# Nanobody mutants against aryl-sulfate sulfotransferase

The target is aryl-sulfate sulfotransferase from Hyphomicrobiales; the sequence shown may be one domain of it.

Target sequence: MTSALKKRSAIIGGQKSSVSLEDDFWNAFVEIADARQMTLSDLLTAIDDKRRNGNLSSAVRVFVLQEVLAGRLGPKPAEPPPRRYRRVSASLDL

Starting nanobody, numbered sequentially along the chain: DVQLQASGGGSVQAGGSLRLSCVASQNISDLIILGWYRQVPGSQRERVALIYDTYISYAGSVEGRFTISRDNAKNSIYLQMNNLKPEDSAVYYCRATDNRIYWGQGTQVTVSS

Predicted structure:
Amino acid sequence: MTSALKKRSAIIGGQKSSVSLEDDFWNAFVEIADARQMTLSDLLTAIDDKRRNGNLSSAVRVFVLQEVLAGRLGPKPAEPPPRRYRRVSASLDL
Amino acid sequence: DVQLQASGGGSVQAGGSLRLSCVASQNISDLIILGWYRQVPGSQRERVALIYDTYISYAGSVEGRFTISRDNAKNSIYLQMNNLKPEDSAVYYCRATDNRIYWGQGTQVTVSS
């Protein structure tokens, strides 16, 4: 269990920005980006584009939580993408 | 642009070991996520192992048997595969990311029972 926030720099929407997350959340975020075949910057940009308020770190933390609750993180893969209609109408709309 | 060259595949009996290597055309210390994937014909590529900084993750089916590592001085990423099973037979690909995603050419691993 990580105990400390770590600030990490990223390019988001063409601008330098930062995200502060605990290692467990950030490493889960890395796993999600890898599984989606996205770079970290691309996934951060998608989350930033959809957040309404608050800070980006919070949005990323909530995003990670929602992926876990949907079963899309963890020992590969809760949901085999394979069924006809697996994507898409997700409330995060990424 | 990064080019990745994977090698080290071959045929081995079940229970055996192989070590895969992947050499990058640029300094791998500049790459953010490094990994190994595998694919059997007719299936999607599946992740085998991932390394990000000091964080390492494995597919459950290989955990405890496979070890990913990197050697920045040799611009190389490795996958040590121990206690191989017929189910591990696949084409193995290395992958790296920075602001783009790069794939290596595959190397065939065949495990006979």
């Amino acid at each position: 269990m990580t105990s400390a926030l770590k600030k990490r720099s990223a390019i988001i929407g063409g601008q330098k920005s930062s995200v502060s997350l605990e290692d467990d959340f950030w490493n889960a975020f890395v796993e999600i980006a890898d599984a989606r075949q996205m770079t970290l910057s691309d996934l951060l940009t998608a989350i930033d584009d959809k957040r309404r308020n608050g800070n980006l770190s919070s949005a990323v933390r909530v995003f990670v939580l929602q992926e876990v609750l949907a079963g899309r993180l963890g020992p590969k893969p809760a949901e085999p993408p394979p069924r006809r209609y697996r994507r898409v109408s997700a409330s995060l709309d990424l | 642009d990064v080019q990745l060259q994977a090698s080290g595949g071959g045929s081995v009996q079940a229970g055996g070991s192989l070590r895969l290597s992947c050499v990058a055309s640029q300094n791998i210390s500049d790459l953010i996520i490094l990994g190994w994937y595998r694919q059997v014909p007719g299936s999607q590529r599946e992740r085998v192992a991932l390394i990000y900084d000091t964080y390492i993750s494995y597919a459950g089916s290989v955990e405890g048997r496979f070890t990913i590592s990197r050697d920045n001085a040799k611009n190389s990423i490795y996958l040590q595969m121990n206690n191989l099973k017929p189910e591990d037979s696949a084409v193995y690909y290395c992958r790296a990311t920075d602001n783009r995603i790069y794939w290596g050419q595959g190397t065939q691993v065949t495990v006979s029972s």

Every structure and every effect described here is computed by a model, and none has been tested at the bench.

## I32M

The first mutation is in CDR1, where the binder's I32 makes only slight contact with L40, a helix residue of the target. Methionine keeps the position hydrophobic but makes it longer and more flexible.

Predicted binding is greatly improved, and I32M joins the baseline. The gain is not explained by M32 itself, which has no lasting contact with the target. The pose shifts, and the neighboring I33 now packs against the target's D34 as well as V30 and L40.

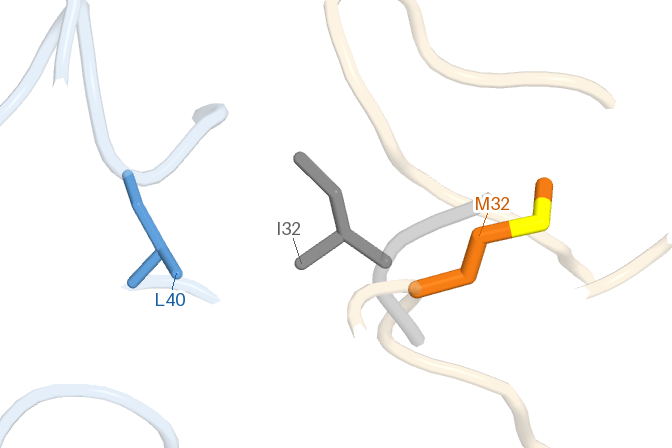
Close-up of I32M with the old side chain in gray, the new one in orange and the target's L40 in blue. In every panel, a dashed line is a polar contact in that particular model; only those that persist from model to model count as bonds in the text.

## L50I, T97R, N99Q

This mutant changes CDR2 and CDR3 together. In the baseline, L50 packs against the target's D34, T97 packs against T39 in a target loop, and N99 touches T39 lightly. L50I alters only the shape of a hydrophobic side chain, T97R adds size and positive charge, and N99Q lengthens an amide.

The combination is predicted to be severely damaging, so the baseline stays. The model finds no dependable pose, which leaves no new contacts to read. The larger, charged R97 may fit poorly beside T39, but the three mutations cannot be separated.

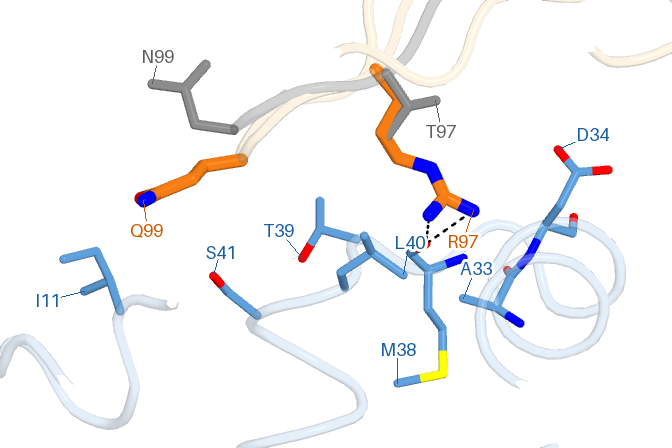
Close-up of T97R and N99Q, with target residues I11, A33, D34, M38, T39, L40 and S41.

## R95L

R95, in CDR3, forms a salt bridge with the target's D34, hydrogen-bonds to that residue's backbone, and packs against Q37. Leucine offers similar reach along its carbon chain but no charge.

Predicted affinity decreases sharply, and the baseline keeps R95. The mutant has no reliable pose. The likely reason is that leucine cannot pair with the negative charge of D34.

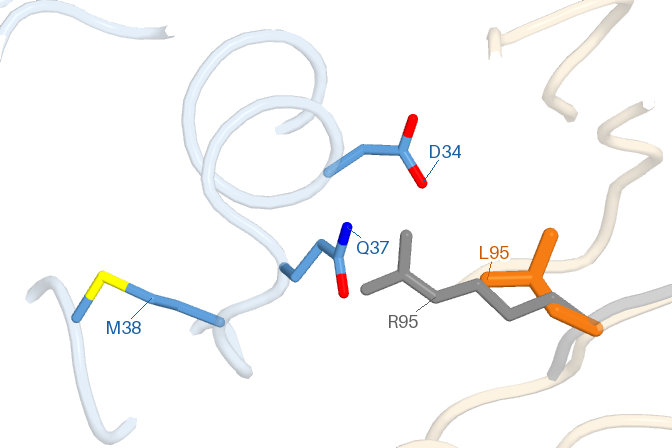
Close-up of R95L, laid onto the earlier design's pose, with target residues D34, Q37 and M38.

## M32T, N99D, R100G

Here M32 has no steady target contact, while N99 and R100 each touch the target's T39 lightly. The mutations make position 32 smaller and more polar, give position 99 a negative charge, and remove the side chain at position 100.

Predicted binding is essentially unchanged, and the mutant is not adopted. T32 still lacks a steady contact, and D99 and G100 still only graze T39. The pose moves and I33 loses its packing on D34. Contacts this light probably leave little to lose, though opposing effects could also cancel.

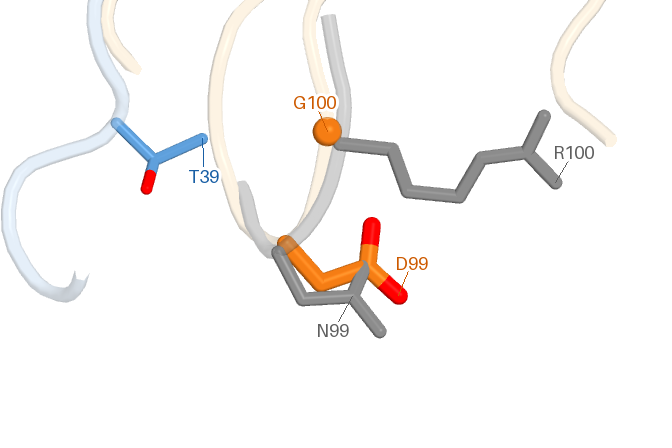
Close-up of N99D and R100G, with the target's T39.

## M32D, N99T, I101F

Again M32 starts without a steady contact and N99 with a slight one to T39. I101, in CDR3, packs against the target's loop residues Q37 and M38. The mutant places an acid at 32, a small branched residue at 99 and an aromatic ring at 101.

The triple mutant is superior by the score, a clear gain, and all three mutations enter the baseline. D32 packs against the target's L40, T99 against I11 and S41, and F101 against Q37, M38 and T39. Y52 also gains packing on L40. In exchange, I33 loses D34, and R95 keeps its salt bridge but loses its other contacts. Broader packing may outweigh those losses; no single mutation can claim the credit.

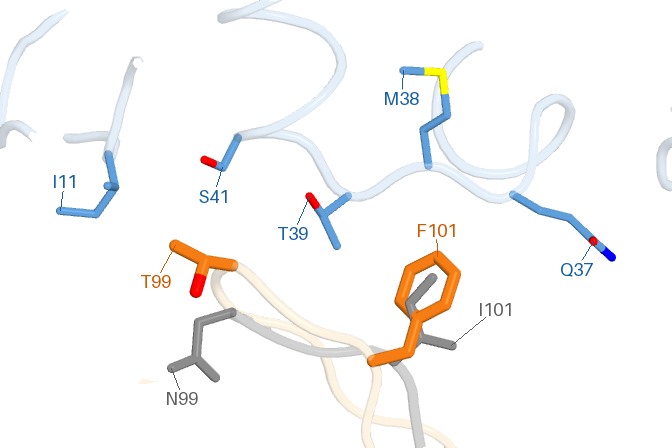
Close-up of I101F and N99T, with target residues I11, Q37, M38, T39 and S41.

## S57Y

S57, in CDR2, hydrogen-bonds to E31 on a target helix. Tyrosine keeps a hydroxyl group but adds a large ring.

This mutation is predicted to be highly damaging and is dropped. Y57 makes only marginal contact with E31, and the nearby salt bridge from the binder's R47 to E31 disappears. The added bulk probably disturbs a site that suits a small polar residue.

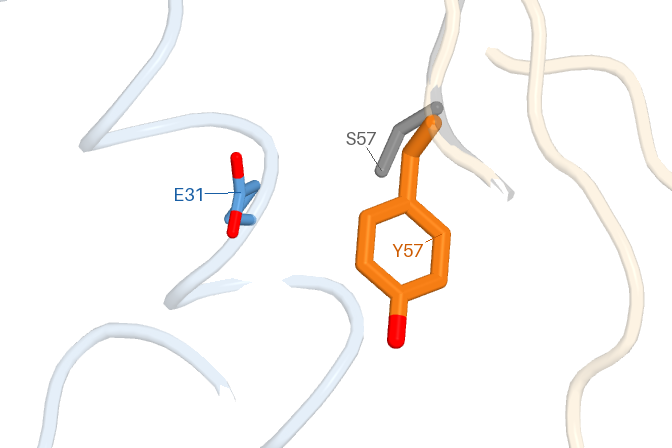
Close-up of S57Y, with the target's E31.

## Y52G

Y52, in CDR2, packs against three target residues: W26, V30 and L40. Glycine removes the whole side chain.

Predicted binding is strongly reduced, so Y52 remains in the baseline. No trustworthy pose emerges. Loss of the aromatic surface facing these hydrophobic residues is the simplest explanation.

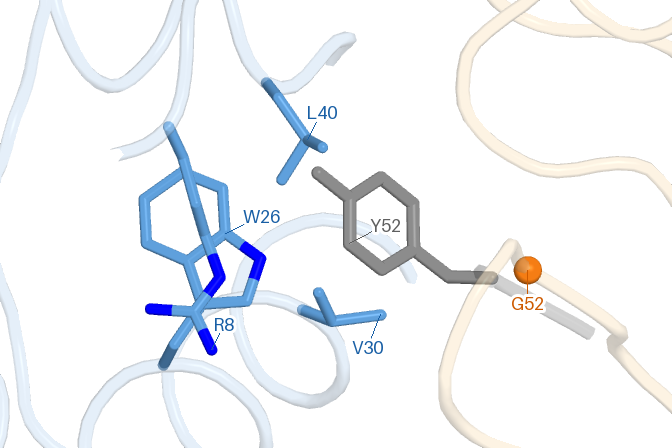
Close-up of Y52G, laid onto the earlier design's pose, with target residues R8, W26, V30 and L40.

## R95N

R95 now contacts the target through its salt bridge with D34. Asparagine is shorter and neutral, but can still form hydrogen bonds.

The mutant is far inferior by the score, and R95 stays. Its pose is not dependable. Polarity alone apparently does not replace the arginine's positive charge and length.

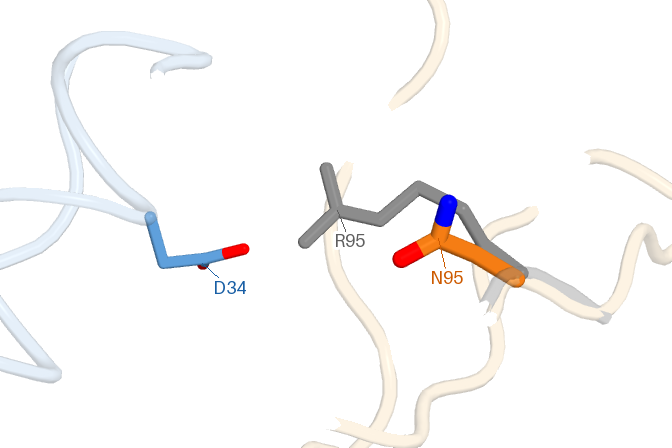
Close-up of R95N, laid onto the earlier design's pose, with the target's D34.

## I33L, S57M, R95D

Three contact residues change at once. I33 packs against the target's V30 and L40, S57 hydrogen-bonds to E31, and R95 pairs with D34. The replacements are another hydrophobic residue, a longer nonpolar one, and an acid.

Predicted affinity falls drastically, and none of the mutations is kept. The model cannot place this mutant with confidence. D95 would bring a negative charge toward D34, a likely source of repulsion, but the shares of I33L and S57M remain unknown.

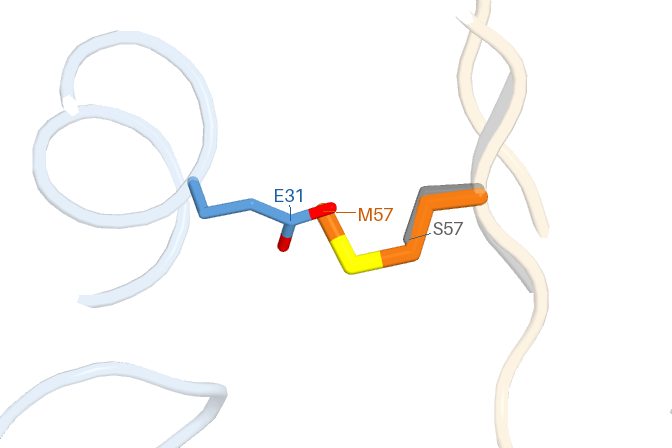
Close-up of S57M, laid onto the earlier design's pose, with the target's E31.

## F101I

F101 packs against the target's Q37, M38 and T39. This mutation restores the isoleucine of the starting design while leaving D32 and T99 in place.

It is predicted to be tolerated, with binding about the same; the baseline retains F101. I101 touches only Q37 and T39, and lightly. The ring's extra contacts therefore seem to add little by themselves.

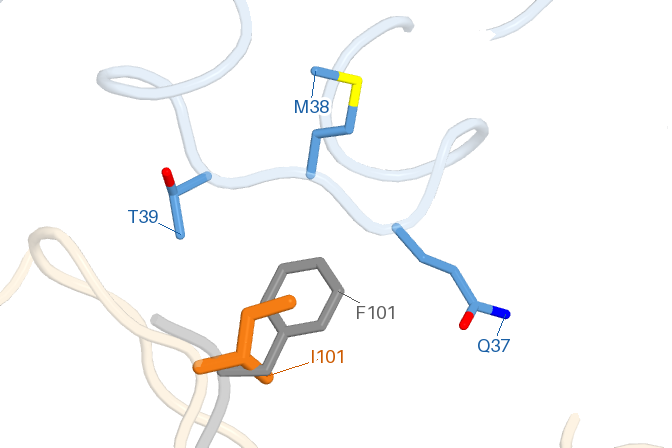
Close-up of F101I, with target residues Q37, M38 and T39.

## S57N, T99L, F101Y

S57 hydrogen-bonds to the target's E31, T99 packs against I11 and S41, and F101 covers Q37, M38 and T39. The mutant enlarges the polar residue at 57, puts a bulkier hydrophobic one at 99, and adds a hydroxyl to the ring at 101.

Together these changes are predicted to be severely damaging, and the baseline is unchanged. There is no reliable pose to compare. Added size at 57 or 99 may be hard to accommodate, but the cause cannot be assigned.

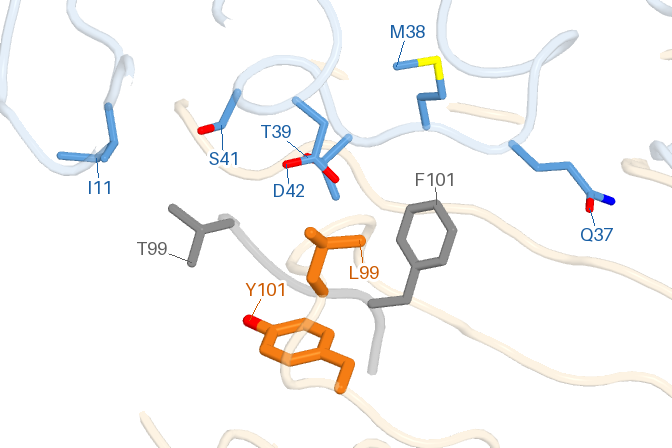
Close-up of F101Y and T99L, laid onto the earlier design's pose, with target residues I11, Q37, M38, T39, S41 and D42.

## Y55V

Y55, in CDR2, packs against the target's N27 and E31 and hydrogen-bonds to E31. Valine is smaller, with neither ring nor hydroxyl.

Predicted binding drops steeply, so Y55 stays. The model no longer gives a confident pose. Valine cannot supply the hydrogen bond and offers less surface for packing, either of which could account for the loss.

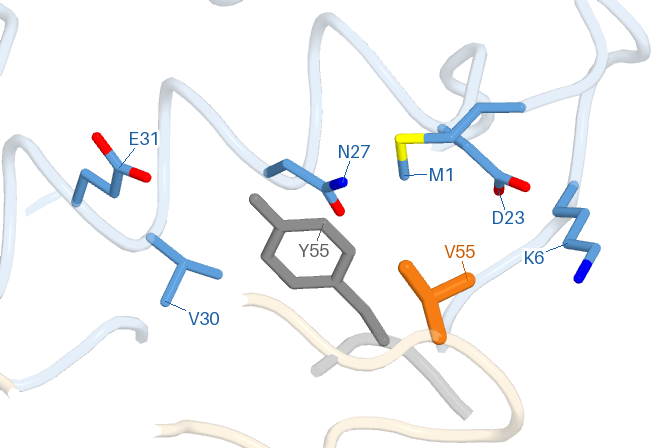
Close-up of Y55V, with target residues M1, K6, D23, N27, V30 and E31.

## Y55F, R95T, F101L

This mutant removes the hydroxyl from Y55, which contacts the target's N27 and E31. It also replaces R95, the partner of D34, with a short neutral residue, and exchanges the F101 ring, packed on Q37, M38 and T39, for leucine.

The result is much worse in the predictions, and all three are rejected. No pose is well supported. Losing the charge pair with D34 is a plausible contributor, but this test does not show whether Y55 needs its hydroxyl.

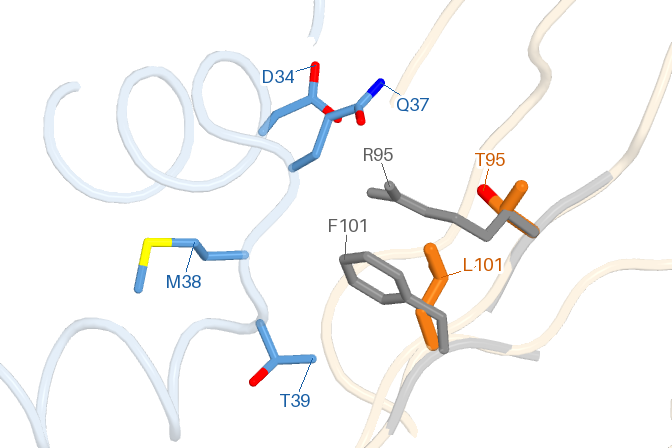
Close-up of F101L and R95T, laid onto the earlier design's pose, with target residues D34, Q37, M38 and T39.

## Y52F

Y52 packs against the target's W26, V30 and L40. Phenylalanine preserves the ring and removes only the hydroxyl.

The mutation is predicted to be advantageous, a clear improvement, and F52 enters the baseline. F52 keeps all three contacts and adds packing on R8, a strand residue of the target. Nearby, L50 gains V30, and D53 forms a salt bridge with R8. A less polar ring probably suits this largely hydrophobic patch.

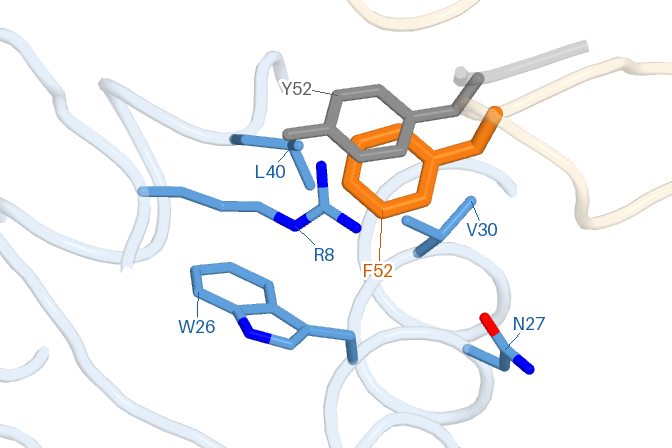
Close-up of Y52F, with target residues R8, W26, N27, V30 and L40.

## R95N, with F52 in place

The earlier asparagine mutation is tried again in the new baseline, where R95 still forms its salt bridge with the target's D34.

Predicted affinity again decreases greatly, and R95 is retained. The pose is again unreliable. The improved packing around F52 evidently does not compensate for losing the arginine, consistent with a need for positive charge opposite D34.

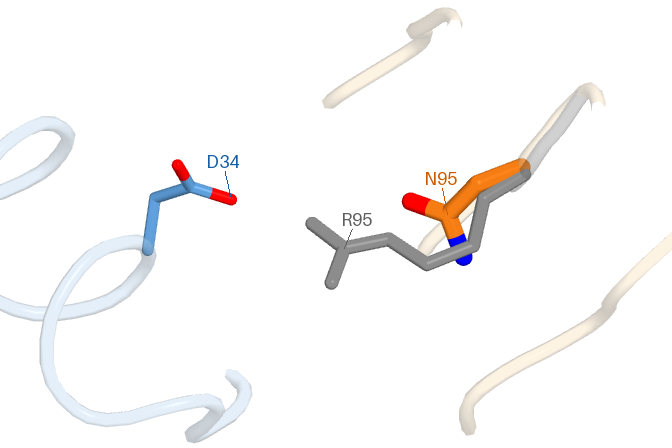
Close-up of R95N, laid onto the earlier design's pose, with the target's D34.

## Y55Q, R100S, F101N

Y55 packs against N27 and E31 of the target and hydrogen-bonds to E31; R100 grazes T39; F101 packs against Q37, M38 and T39. All three become polar, uncharged residues, and both rings are lost.

The mutant is predicted to bind far less well, leaving the baseline as it was. No confident arrangement is found. Loss of aromatic surface is a reasonable suspect, though the mutations are not tested separately here.

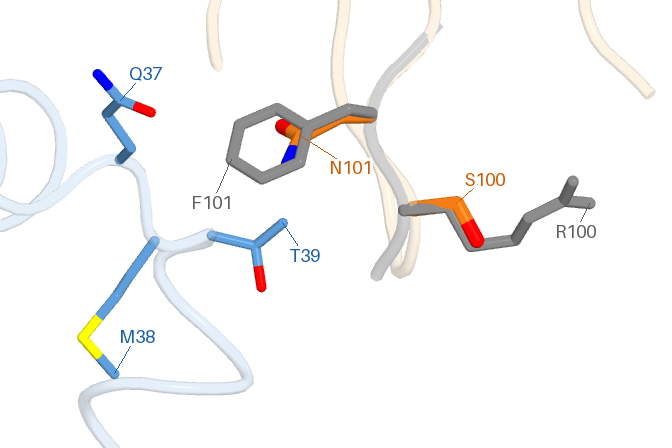
Close-up of F101N and R100S, laid onto the earlier design's pose, with target residues Q37, M38 and T39.

## D53G

D53, in CDR2, packs against the target's R8 and forms a salt bridge with it. Glycine eliminates the side chain and its charge.

This is predicted to be highly damaging, and D53 stays. G53 has no steady target contact, and the pose shifts. Loss of the charge pairing with R8 is the likeliest reason, although glycine's added backbone flexibility could contribute.

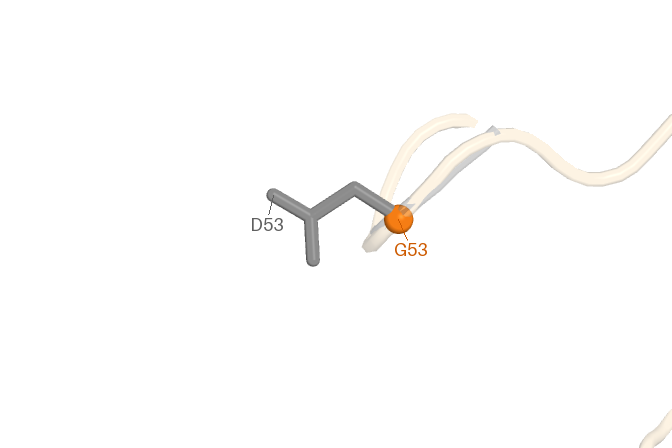
Close-up of D53G, with the old binder laid onto the new pose and no target residue close enough to be drawn.

## F52Y, D98S, F101D

F52 packs against the target's R8, W26, V30 and L40, D98 lightly touches T39, and F101 covers Q37, M38 and T39. The mutant returns the hydroxyl at 52, removes a charge at 98, and replaces a ring with an acid at 101.

Predicted binding is clearly reduced, and the baseline stands. Y52 hydrogen-bonds to W26 but loses R8, while D101 only skims Q37 and T39. T97 gains packing on T39, yet L50 loses V30, T99 loses S41, and the D53 salt bridge with R8 is gone. Reduced hydrophobic packing may explain the decline, without showing which mutation matters most.

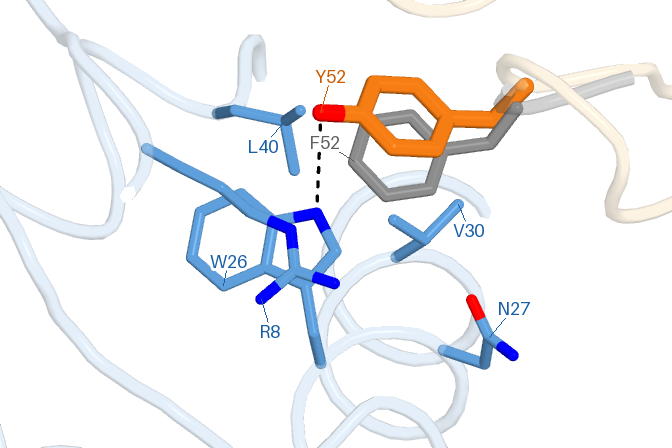
Close-up of F52Y, with target residues R8, W26, N27, V30 and L40.

## The final design

The best design is the baseline carrying D32, F52, T99 and F101. Its predicted binding is far better than the starting nanobody's, and its modelled interface is confident.

Final sequence: DVQLQASGGGSVQAGGSLRLSCVASQNISDLDILGWYRQVPGSQRERVALIFDTYISYAGSVEGRFTISRDNAKNSIYLQMNNLKPEDSAVYYCRATDTRFYWGQGTQVTVSS

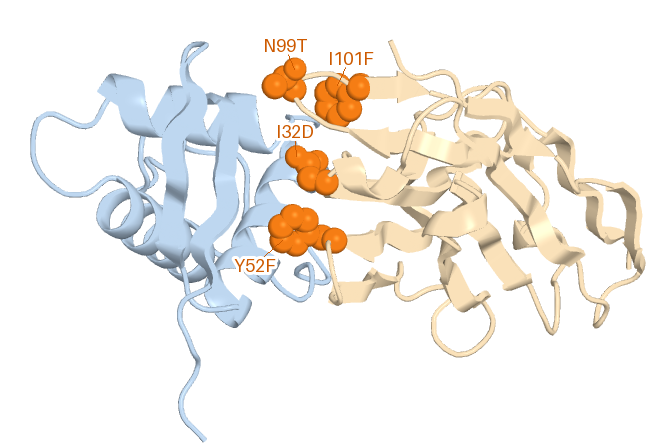
The whole final complex, with the target in pale blue, the binder in pale orange and the side chains that differ from the start as orange spheres.

## What this target wants from a binder

The predictions favor a positive charge opposite the target's D34. Arginine at 95 is the clearest requirement: leucine or asparagine alone is severely damaging, and the mutants containing aspartate or threonine there also fail.

Position 52 needs an aromatic side chain for W26, V30 and L40. Phenylalanine improves on tyrosine, while glycine is damaging. Beside it, an acid at 53 suits R8, and glycine does not replace it. Near E31, tyrosine at 55 and serine at 57 are best kept. Valine at 55 and tyrosine at 57 each fail alone; the other replacements at these positions fail only in combinations, so their individual effects remain open.

Position 101 is more forgiving: phenylalanine and isoleucine score alike, while polar replacements appear only in losing combinations. Threonine at 99 and aspartate at 32 belong to a successful trio, but their separate value is unknown. The large gain from I32M also remains unexplained by direct contact.

I33 and L50 supply hydrophobic packing, while Y37 and R47 add polar or charged contacts to D34 and E31. These four were never tested alone. The safest course is to preserve them, avoid losing charge at 95 or 53, avoid bulk at 57, and keep the ring at 52.